Interviewer: The target is Autophagy-related protein 101 from Triparma.

Target sequence: MANRHDKPLPEIELPRYLASETLSLILHTIILLRAPKTLSMGVDVVEFRLEDLDGVYQKLKYAEVSKNIDEQVDVFFKTGLTDIGPDLSKGSLSLCFHVNKPTNSWFGPKTEKVTFERWSLPVLINTTPRPLDDSTASVIERNRTRVTSQKIVADVMGRVYDLSLEGLESLPREYQYDIAIGGAEESTGGRDSFTRMAGMPMLFNT

Starting binder: MKRIKSKLKAKENKEIGKTKLRLILEDEDKKVEVEVEVENDPDSEDLIEFWKLYTKSQRMIAEGKTIEEIEKLFDKYFGNR

Here is the predicted structure of the unmutated complex.
């Protein structure tokens, strides 16, 4: 039986006003790159544009995935952060790929979720107010924040590309994903972890 | 500064059990298409290799590589297809 492959991403720190688009980018990119079979079904790849960081990437043209990512990112900011300082919060997102194993039972089908790959993204959110005036100091600080954030995104995206090259040959024929908030998959039954929200299952090739 | 636009399209042909993959790369000077045909089998060696090259190409775009460099990447495996 194949063991679960963990793909830890480096912890990233982002200003709150840049974090939503960055988390969406990371999730969309991982889902795209782990879904070669979706292309054989004719699903197109389209542009994902970062508005505030001025980057252009790619995502699956798949409305259900986009909706699920938007929902889970929204829930993450509402429920998934723990304050660790006056302007600093901490949280974690997980993207889990799994198969659903049906079992034959005299009383009807049962389904067991078997996770084969888990991506982990620890995040620090900086809520220091954005300087908005036109003073020289504020312009310099806004530009410094933007340049720093662009480098953070480039570095984590490089890691995503590198990790996505691993294990392509061993992907199951059919699989689904979940987005979880607060991280760890519960092995004891799943209902005790209130900080975890399962995403909508997506069947790749059913 | 040259920014590469990337678009990937797929068209399944169920009659022959294959999918046509078109990677379209465009900057302000030119537009290039890389086209390959792969089996619809998810275990297809060509599909997996195409996906590795596509992933590498997206990293190359982020690093500022050229369309010509990306074309050469695909030609190594899919040349004469």
């Amino acid at each position: 039986m194949a063991n679960r492959h963990d793909k830890p991403l480096p912890e990233i720190e982002l200003p709150r006003y840049l974090a939503s688009e960055t988390l969406s980018l990371i999730l969309h990119t991982i889902i795209l790159l782990r879904a070669p079979k979706t292309l054989s079904m004719g699903v197109d790849v389209v542009e994902f544009r970062l508005e505030d960081l001025d980057g252009v990437y790619q995502k699956l043209k798949y409305a259900e995935v986009s909706k699920n990512i938007d929902e889970q990112v929204d829930v993450f900011f509402k429920t998934g952060l723990t304050d660790i300082g006056p302007d600093l919060s901490k949280g974690s997102l997980s993207l889990c790929f799994h198969v659903n194993k049906p079992t034959n039972s005299w009383f009807g089908p049962k389904t067991e979720k078997v996770t084969f790959e888990r991506w982990s993204l620890p995040v620090l959110i900086n809520t220091t107010p954005r300087p908005l005036d036109d003073s020289t100091a504020s312009v310099i600080e806004r530009n410094r924040t933007r340049v720093t954030s662009q480098k953070i995104v480039a570095d984590v995206m490089g890691r995503v590309y590198d990790l996505s090259l691993e294990g392509l040959e061993s992907l199951p024929r059919e699989y689904q994903y979940d987005i979880a908030i607060g991280g760890a998959e519960e092995s004891t039954g799943g209902r005790d972890s209130f900080t975890r929200m399962a995403g909508m299952p997506m069947l790749f090739n059913t | 500064m040259k920014r590469i636009k990337s678009k990937l399209k797929a068209k399944e042909n169920k009659e022959i059990g294959k999918t046509k993959l078109r990677l379209i790369l465009e900057d302000e000077d030119k537009k290039v298409e890389v086209e390959v045909e792969v089996e619809n089998d998810p275990d297809s060696e060509d599909l997996i290799e195409f996906w590795k090259l596509y992933t590498k190409s997206q990293r190359m775009i982020a690093e500022g590589k050229t369309i010509e460099e990306i074309e050469k990447l695909f030609d190594k495996y899919f040349g004469n297809r």

All structures and binding outcomes here come from a structure prediction model, not from laboratory measurement.

How does the binder mutation Leu8Phe fare?

Designer: It ranks about level with the starting design, which remains the parent. On the binder's first strand, either side chain rests against the target's Leu39 and Val45. The aromatic ring finds no new partner, and binder Ala10 loses touch with target Leu39.

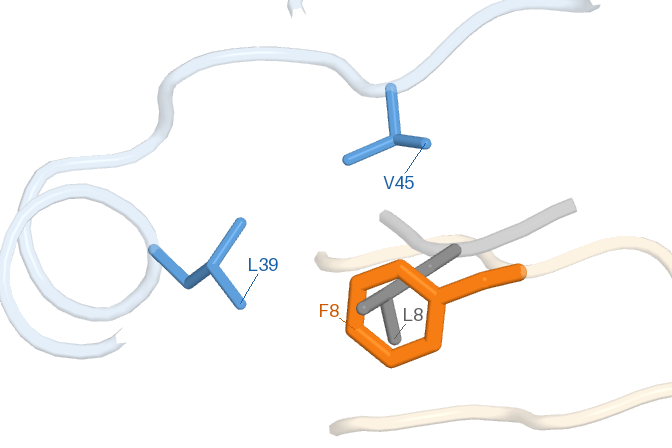
Leu8Phe beside target Leu39 and Val45, with the old side chain gray, the new one orange and target residues blue. Here and below, any dashes link polar atoms that lie close in one sampled model; only those that persist from model to model count as bonds in the text.

Interviewer: What about Thr55Trp, in the binder's first helix?

Designer: Predicted affinity decreases sharply. Threonine fits among the target's Leu33, Tyr161 and Leu165, whereas tryptophan misses Leu165. The binder shifts, and its Trp51 and Tyr54 stop packing against target Leu33. The double ring is probably too bulky for this space.

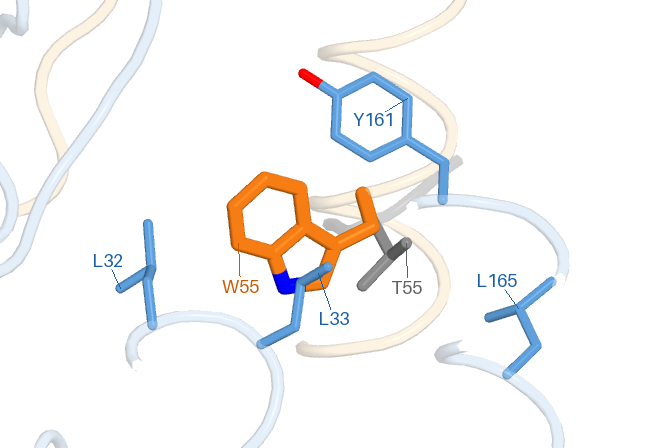
Thr55Trp with target Leu32, Leu33, Tyr161 and Leu165.

Interviewer: And Lys52Pro/Tyr54Phe/Gln58Lys, along the same helix?

Designer: That variant ranks far worse. Binder Lys52 lies against target Leu165 and forms a salt bridge with Glu169; proline trades both for contact with Leu168. Binder Phe54 still meets target Leu33, while Lys58 keeps target Tyr161 and adds a hydrogen bond to the target's own Gln58. Proline, which also disrupts helices, is the likeliest cause, though it is not isolated.

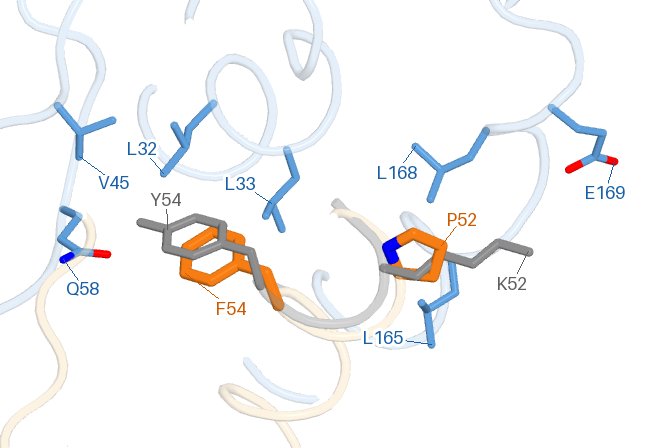
Lys52Pro and Tyr54Phe amid target residues including Leu33, Leu165, Leu168 and Glu169.

Interviewer: What does Lys52Tyr/Lys56Arg/Arg59Ile do?

Designer: It underperforms badly in silico, and the binder docks differently. Its Tyr52 settles among target Leu33, Tyr161, Leu165 and Leu168, position 56 moves from target Leu165 to Tyr161, and Ile59 meets target Met157. The salt bridges to the target's Glu169 and Asp162 both vanish, and the new hydrophobic contacts apparently cannot compensate.

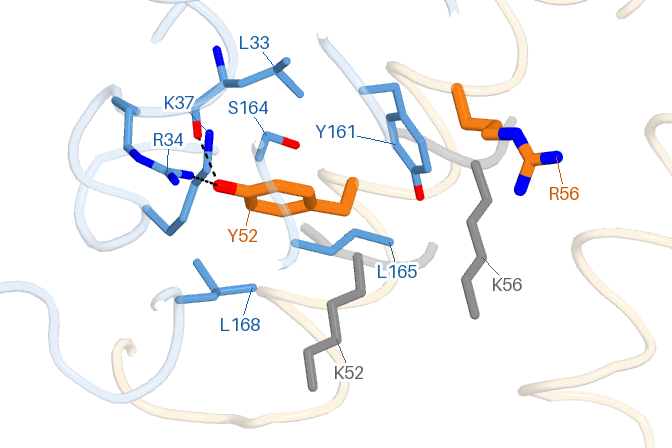
Lys52Tyr and Lys56Arg with target residues including Leu33, Arg34, Tyr161 and Leu165.

Interviewer: Back on the first strand, how does Ala10Met compare?

Designer: Predicted affinity is essentially unchanged, so the parent stays. Methionine keeps alanine's contact with target Leu39 and extends to Asp44. Other contacts lapse, including that of binder Leu8 with target Leu39, so the extra reach may simply exchange one contact for another.

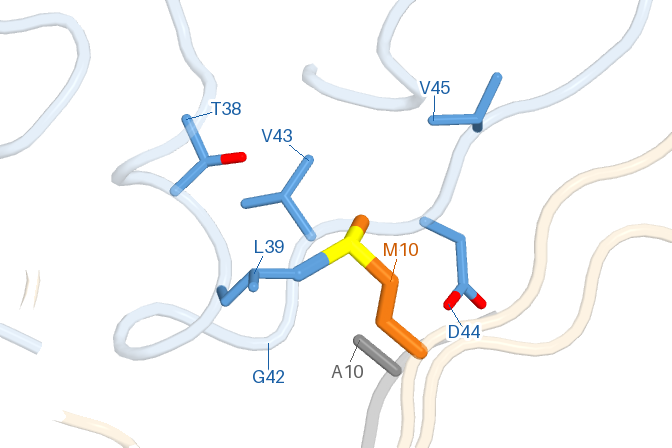
Ala10Met near target residues including Leu39, Asp44 and Val45.

Interviewer: What happens with Arg59Lys?

Designer: It is predicted to bind better and becomes the parent. Lysine preserves this helix position's salt bridge with target Asp162 and its contact with Tyr161, while giving up arginine's packing and hydrogen bond at target Gly158. A slimmer cation may fit more easily, but the contacts alone do not explain the gain.

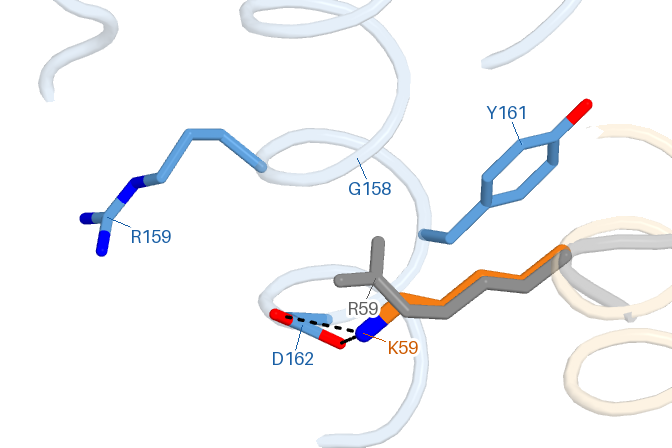
Arg59Lys with target Gly158, Arg159, Tyr161 and Asp162.

Interviewer: With Lys59 in place, what about Lys5Arg/Ser44Leu/Glu49Asp?

Designer: Predicted affinity increases, and all three mutations carry forward. In the helix, binder Ser44 has no lasting partner, but leucine reaches the target's Pro36, Leu171 and Thr206, plausibly burying nonpolar surface. On the strand, Lys5 only grazes target Glu47, whereas arginine forms a salt bridge with it, albeit near the target's positive Arg49. Binder position 49 makes no steady contact either way. Nearby, binder Tyr54 gains contact with target Leu32 and a hydrogen bond to target Gln58. This variant alone cannot apportion the credit.

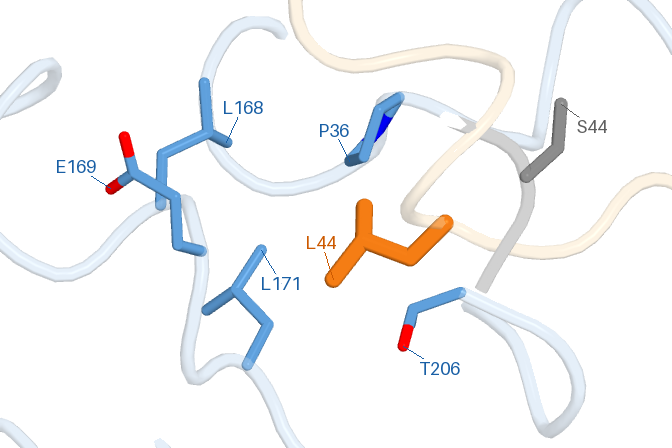
Ser44Leu with target residues including Pro36, Leu171 and Thr206.

Interviewer: How does Leu47Ile/Tyr54Arg/Thr55Val do against that parent?

Designer: It ranks worse. All three lie in the helix, where Ile47 retains leucine's contacts with target Pro36 and Lys37. Arg54 keeps target Leu32 and the hydrogen bond to target Gln58, and Val55 keeps target Tyr161 and Leu165, but both lose Leu33. Poorer coverage of that hydrophobic target residue may be the cost.

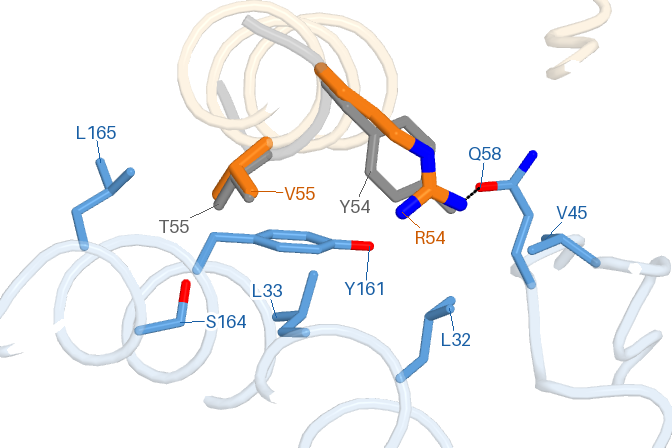
Tyr54Arg and Thr55Val with target residues including Leu32, Leu33, Gln58 and Tyr161.

Interviewer: And Asp41Gly/Ile48Leu/Tyr54His?

Designer: The predicted effect is strongly negative. Glycine removes the binder loop's salt bridge to target Lys37, and the binder slides. Its residue 48 leaves target Leu168 and Glu169 for Leu33 and Tyr161, while residue 54 leaves target Leu32, Leu33 and Gln58 for Tyr57 and the Val56 backbone. Any of the mutations could drive that movement.

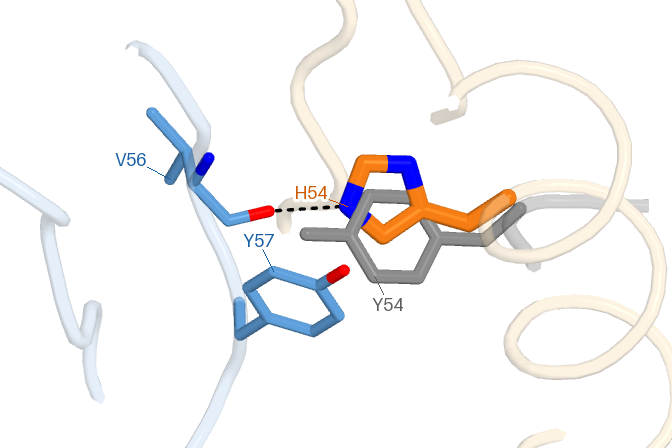
Tyr54His by target Val56 and Tyr57, with the old binder overlaid on the new pose.

Interviewer: What comes of Ser6Asn/Leu21Asn/Ala62Val?

Designer: It ranks far worse, and the model cannot place the binder reliably, so the new contacts are unknown. In the parent, Ser6 hydrogen-bonds to target Gln58, Leu21 on the second strand covers target Leu39 and Ser40, and Ala62 in the helix skims target Tyr57, Ala154 and Tyr161. Polar asparagine may be a poor partner for target Leu39, but that is conjecture.

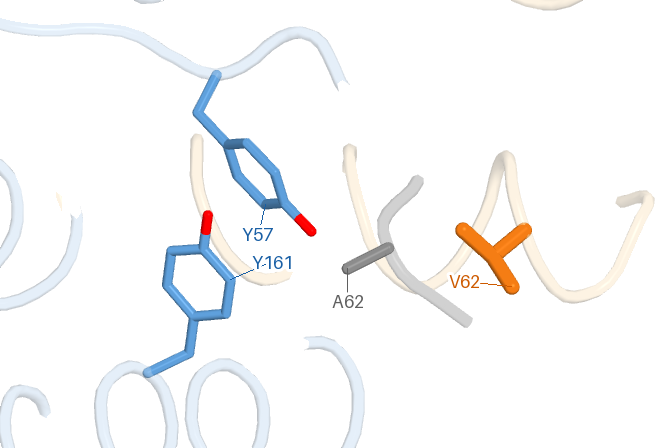
Ala62Val near target Tyr57 and Tyr161, with the variant overlaid on the parent's pose.

Interviewer: What about Ala10Phe/Lys59Ala/Ala62Gly?

Designer: This one is predicted to bind worse. Binder Phe10 meets target Leu39, as alanine does. Ala59 still touches target Tyr161 but cannot pair with Asp162, and Gly62 loses alanine's faint contacts. The missing salt bridge and a helix loosened by glycine are both plausible causes.

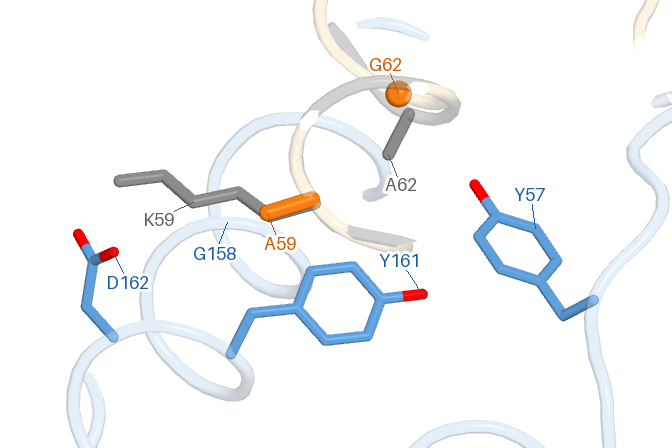
Lys59Ala and Ala62Gly with target Tyr57, Gly158, Tyr161 and Asp162.

Interviewer: How does Lys9Ile/Leu44Asp/Lys59Arg turn out?

Designer: It underperforms the parent in silico. Binder Asp44 loses leucine's hold on target Pro36, Leu171 and Thr206, a largely nonpolar patch unlikely to welcome a charge. On the strand, Ile9 gives up only a glancing contact with target Leu39. Arg59 keeps target Tyr161 and Asp162, yet reverses an earlier favorable mutation, so it may share the blame.

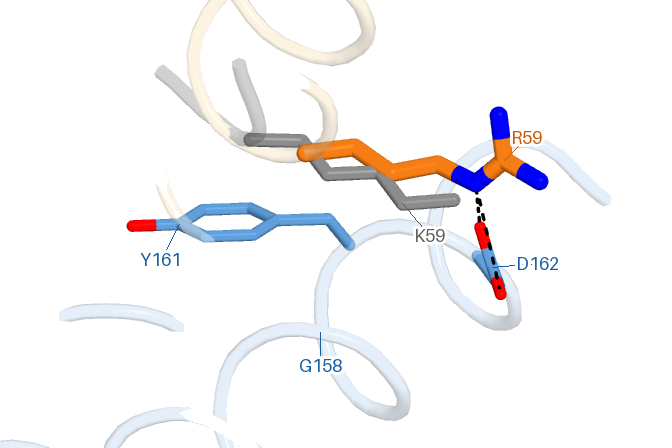
Lys59Arg with target Gly158, Tyr161 and Asp162.

Interviewer: And Met1Lys, at the binder's amino terminus?

Designer: Predicted affinity decreases steeply, and the binder adopts a different pose. Neither methionine nor lysine makes a lasting contact with the target, so the contacts leave this result unexplained.

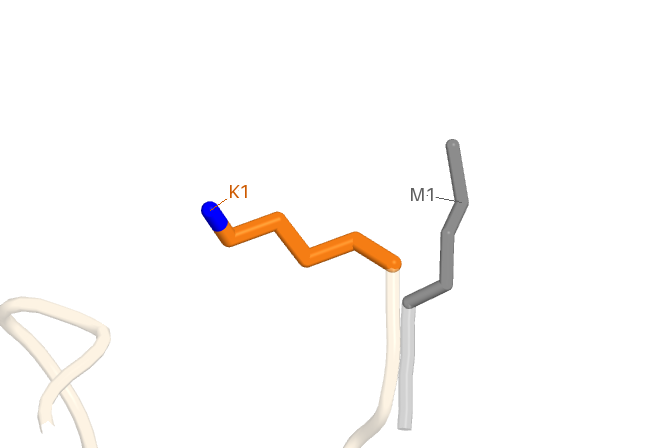
Met1Lys with the old binder overlaid on the new pose and no target residue near enough to draw.

Interviewer: What does Leu44Gly do?

Designer: Its predicted effect is negative. Glycine has no side chain to reach target Pro36, Leu171 and Thr206, and binder Tyr54 loses its contact with target Leu32 and its hydrogen bond to target Gln58. This single mutation shows that leucine matters to the prediction, probably through its packing and perhaps by steadying the helix.

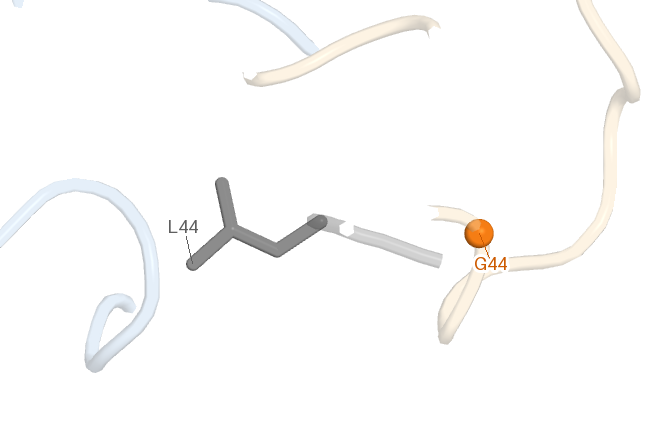
Leu44Gly with the old binder superimposed on the new pose and no target residue within drawing range.

Interviewer: How about Arg5Lys/Ser6Met/Gln58Asp?

Designer: It ranks about the same, and the parent is retained. Binder Lys5 loses the salt bridge to target Glu47 but also escapes the like charge of target Arg49. Met6 replaces hydrogen bonding to target Gln58 with packing, and binder Asp58 stays against target Tyr161 while adding a hydrogen bond to it. Binder Arg3 also loses its salt bridge with target Asp54. Either these positions are tolerant or the gains and losses cancel.

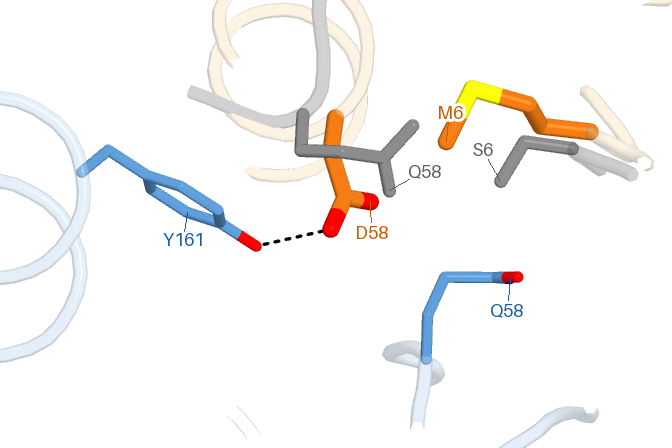
Binder mutations Gln58Asp and Ser6Met with the target's Gln58 and Tyr161.

Interviewer: What is the result for Ala10Pro?

Designer: It is predicted to bind much worse. Proline loses alanine's contact with target Leu39, and the binder shifts, separating its Pro42 from target Lys37 and its Ile48 from target Leu168. Since methionine is tolerated here, the trouble is probably less about size than about proline's constrained backbone distorting the strand.

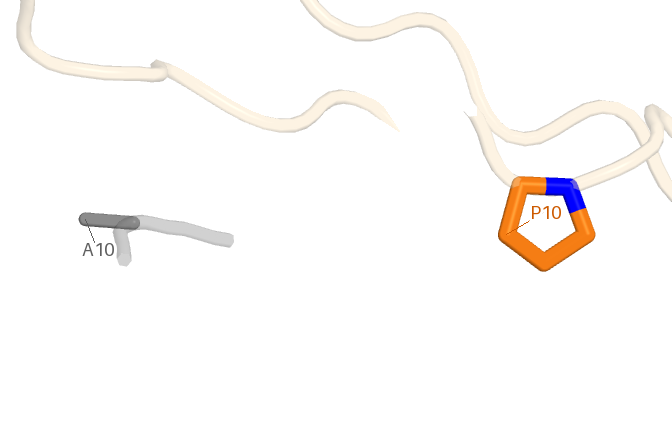
Ala10Pro with the old binder overlaid on the new pose and no target residue close enough to show.

Interviewer: And Ala62Val by itself?

Designer: The predicted effect is neutral, so it is not kept. Valine turns alanine's light touch on target Tyr57, Ala154 and Tyr161 into firmer packing, while binder Ser6 loses a backbone hydrogen bond to target Gln58. Its harmlessness alone suggests that the large drop with Ser6Asn/Leu21Asn/Ala62Val involves one or both asparagines.

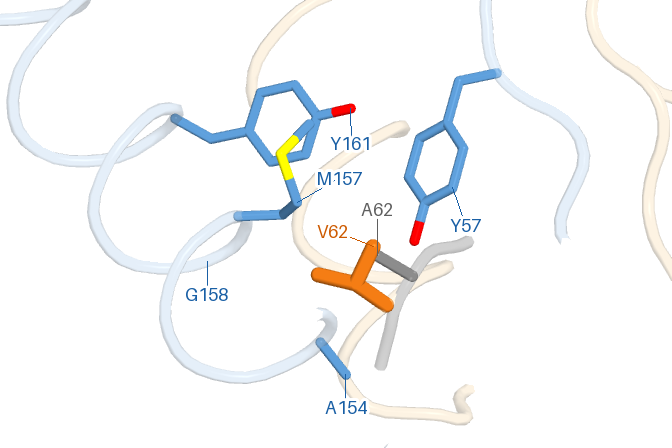
Ala62Val with target residues including Tyr57, Ala154 and Tyr161.

Interviewer: Which design ranks best overall?

Designer: The one carrying Lys5Arg/Ser44Leu/Glu49Asp/Arg59Lys. It ranks far better than the start, and its interface is predicted with confidence.

Final sequence: MKRIRSKLKAKENKEIGKTKLRLILEDEDKKVEVEVEVENDPDLEDLIDFWKLYTKSQKMIAEGKTIEEIEKLFDKYFGNR

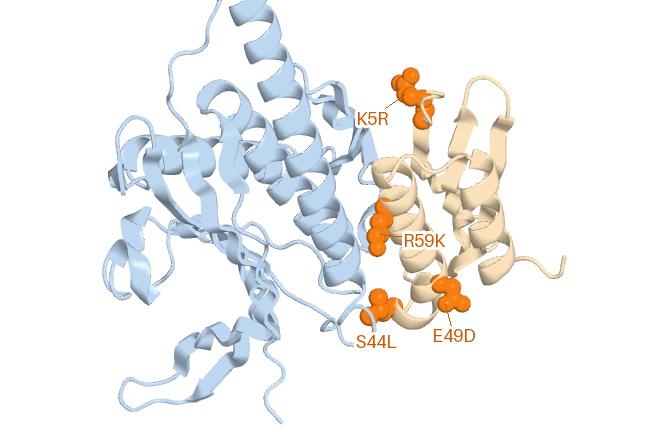
The final complex, with the target pale blue, the binder pale orange and side chains that differ from the start as orange spheres.

Interviewer: So what does this target want from a binder?

Designer: The predictions favor a helix covering the target's hydrophobic surface around Leu33, Pro36, Tyr161, Leu165 and Leu168. On the binder, that means aromatic Trp51 and Tyr54, aliphatic Leu47 and Ile48, a compact Thr55, and Leu44 reaching toward target Leu171. Positive side chains at binder positions 52 and 59 pair with target Glu169 and Asp162, with lysine preferred over arginine at 59, and the loop's acidic Asp41 pairs with target Lys37. From the strands, nonpolar residues at 8, 10 and 21 surround target Leu39.

The evidence is most direct at binder positions 10, 44, 55 and 59, where single mutations change the ranking; the other preferences rest on modelled contacts or combined mutations. Extra bulk at 8, 10 or 62 brings no predicted gain by itself. The predictions disfavor tryptophan at 55, glycine at 44, proline in the contacting strand and probably the helix, and, for unclear reasons, lysine at 1. They also count against combinations that reduce coverage of target Leu33 or give up the salt bridges to target Lys37, Asp162 or Glu169.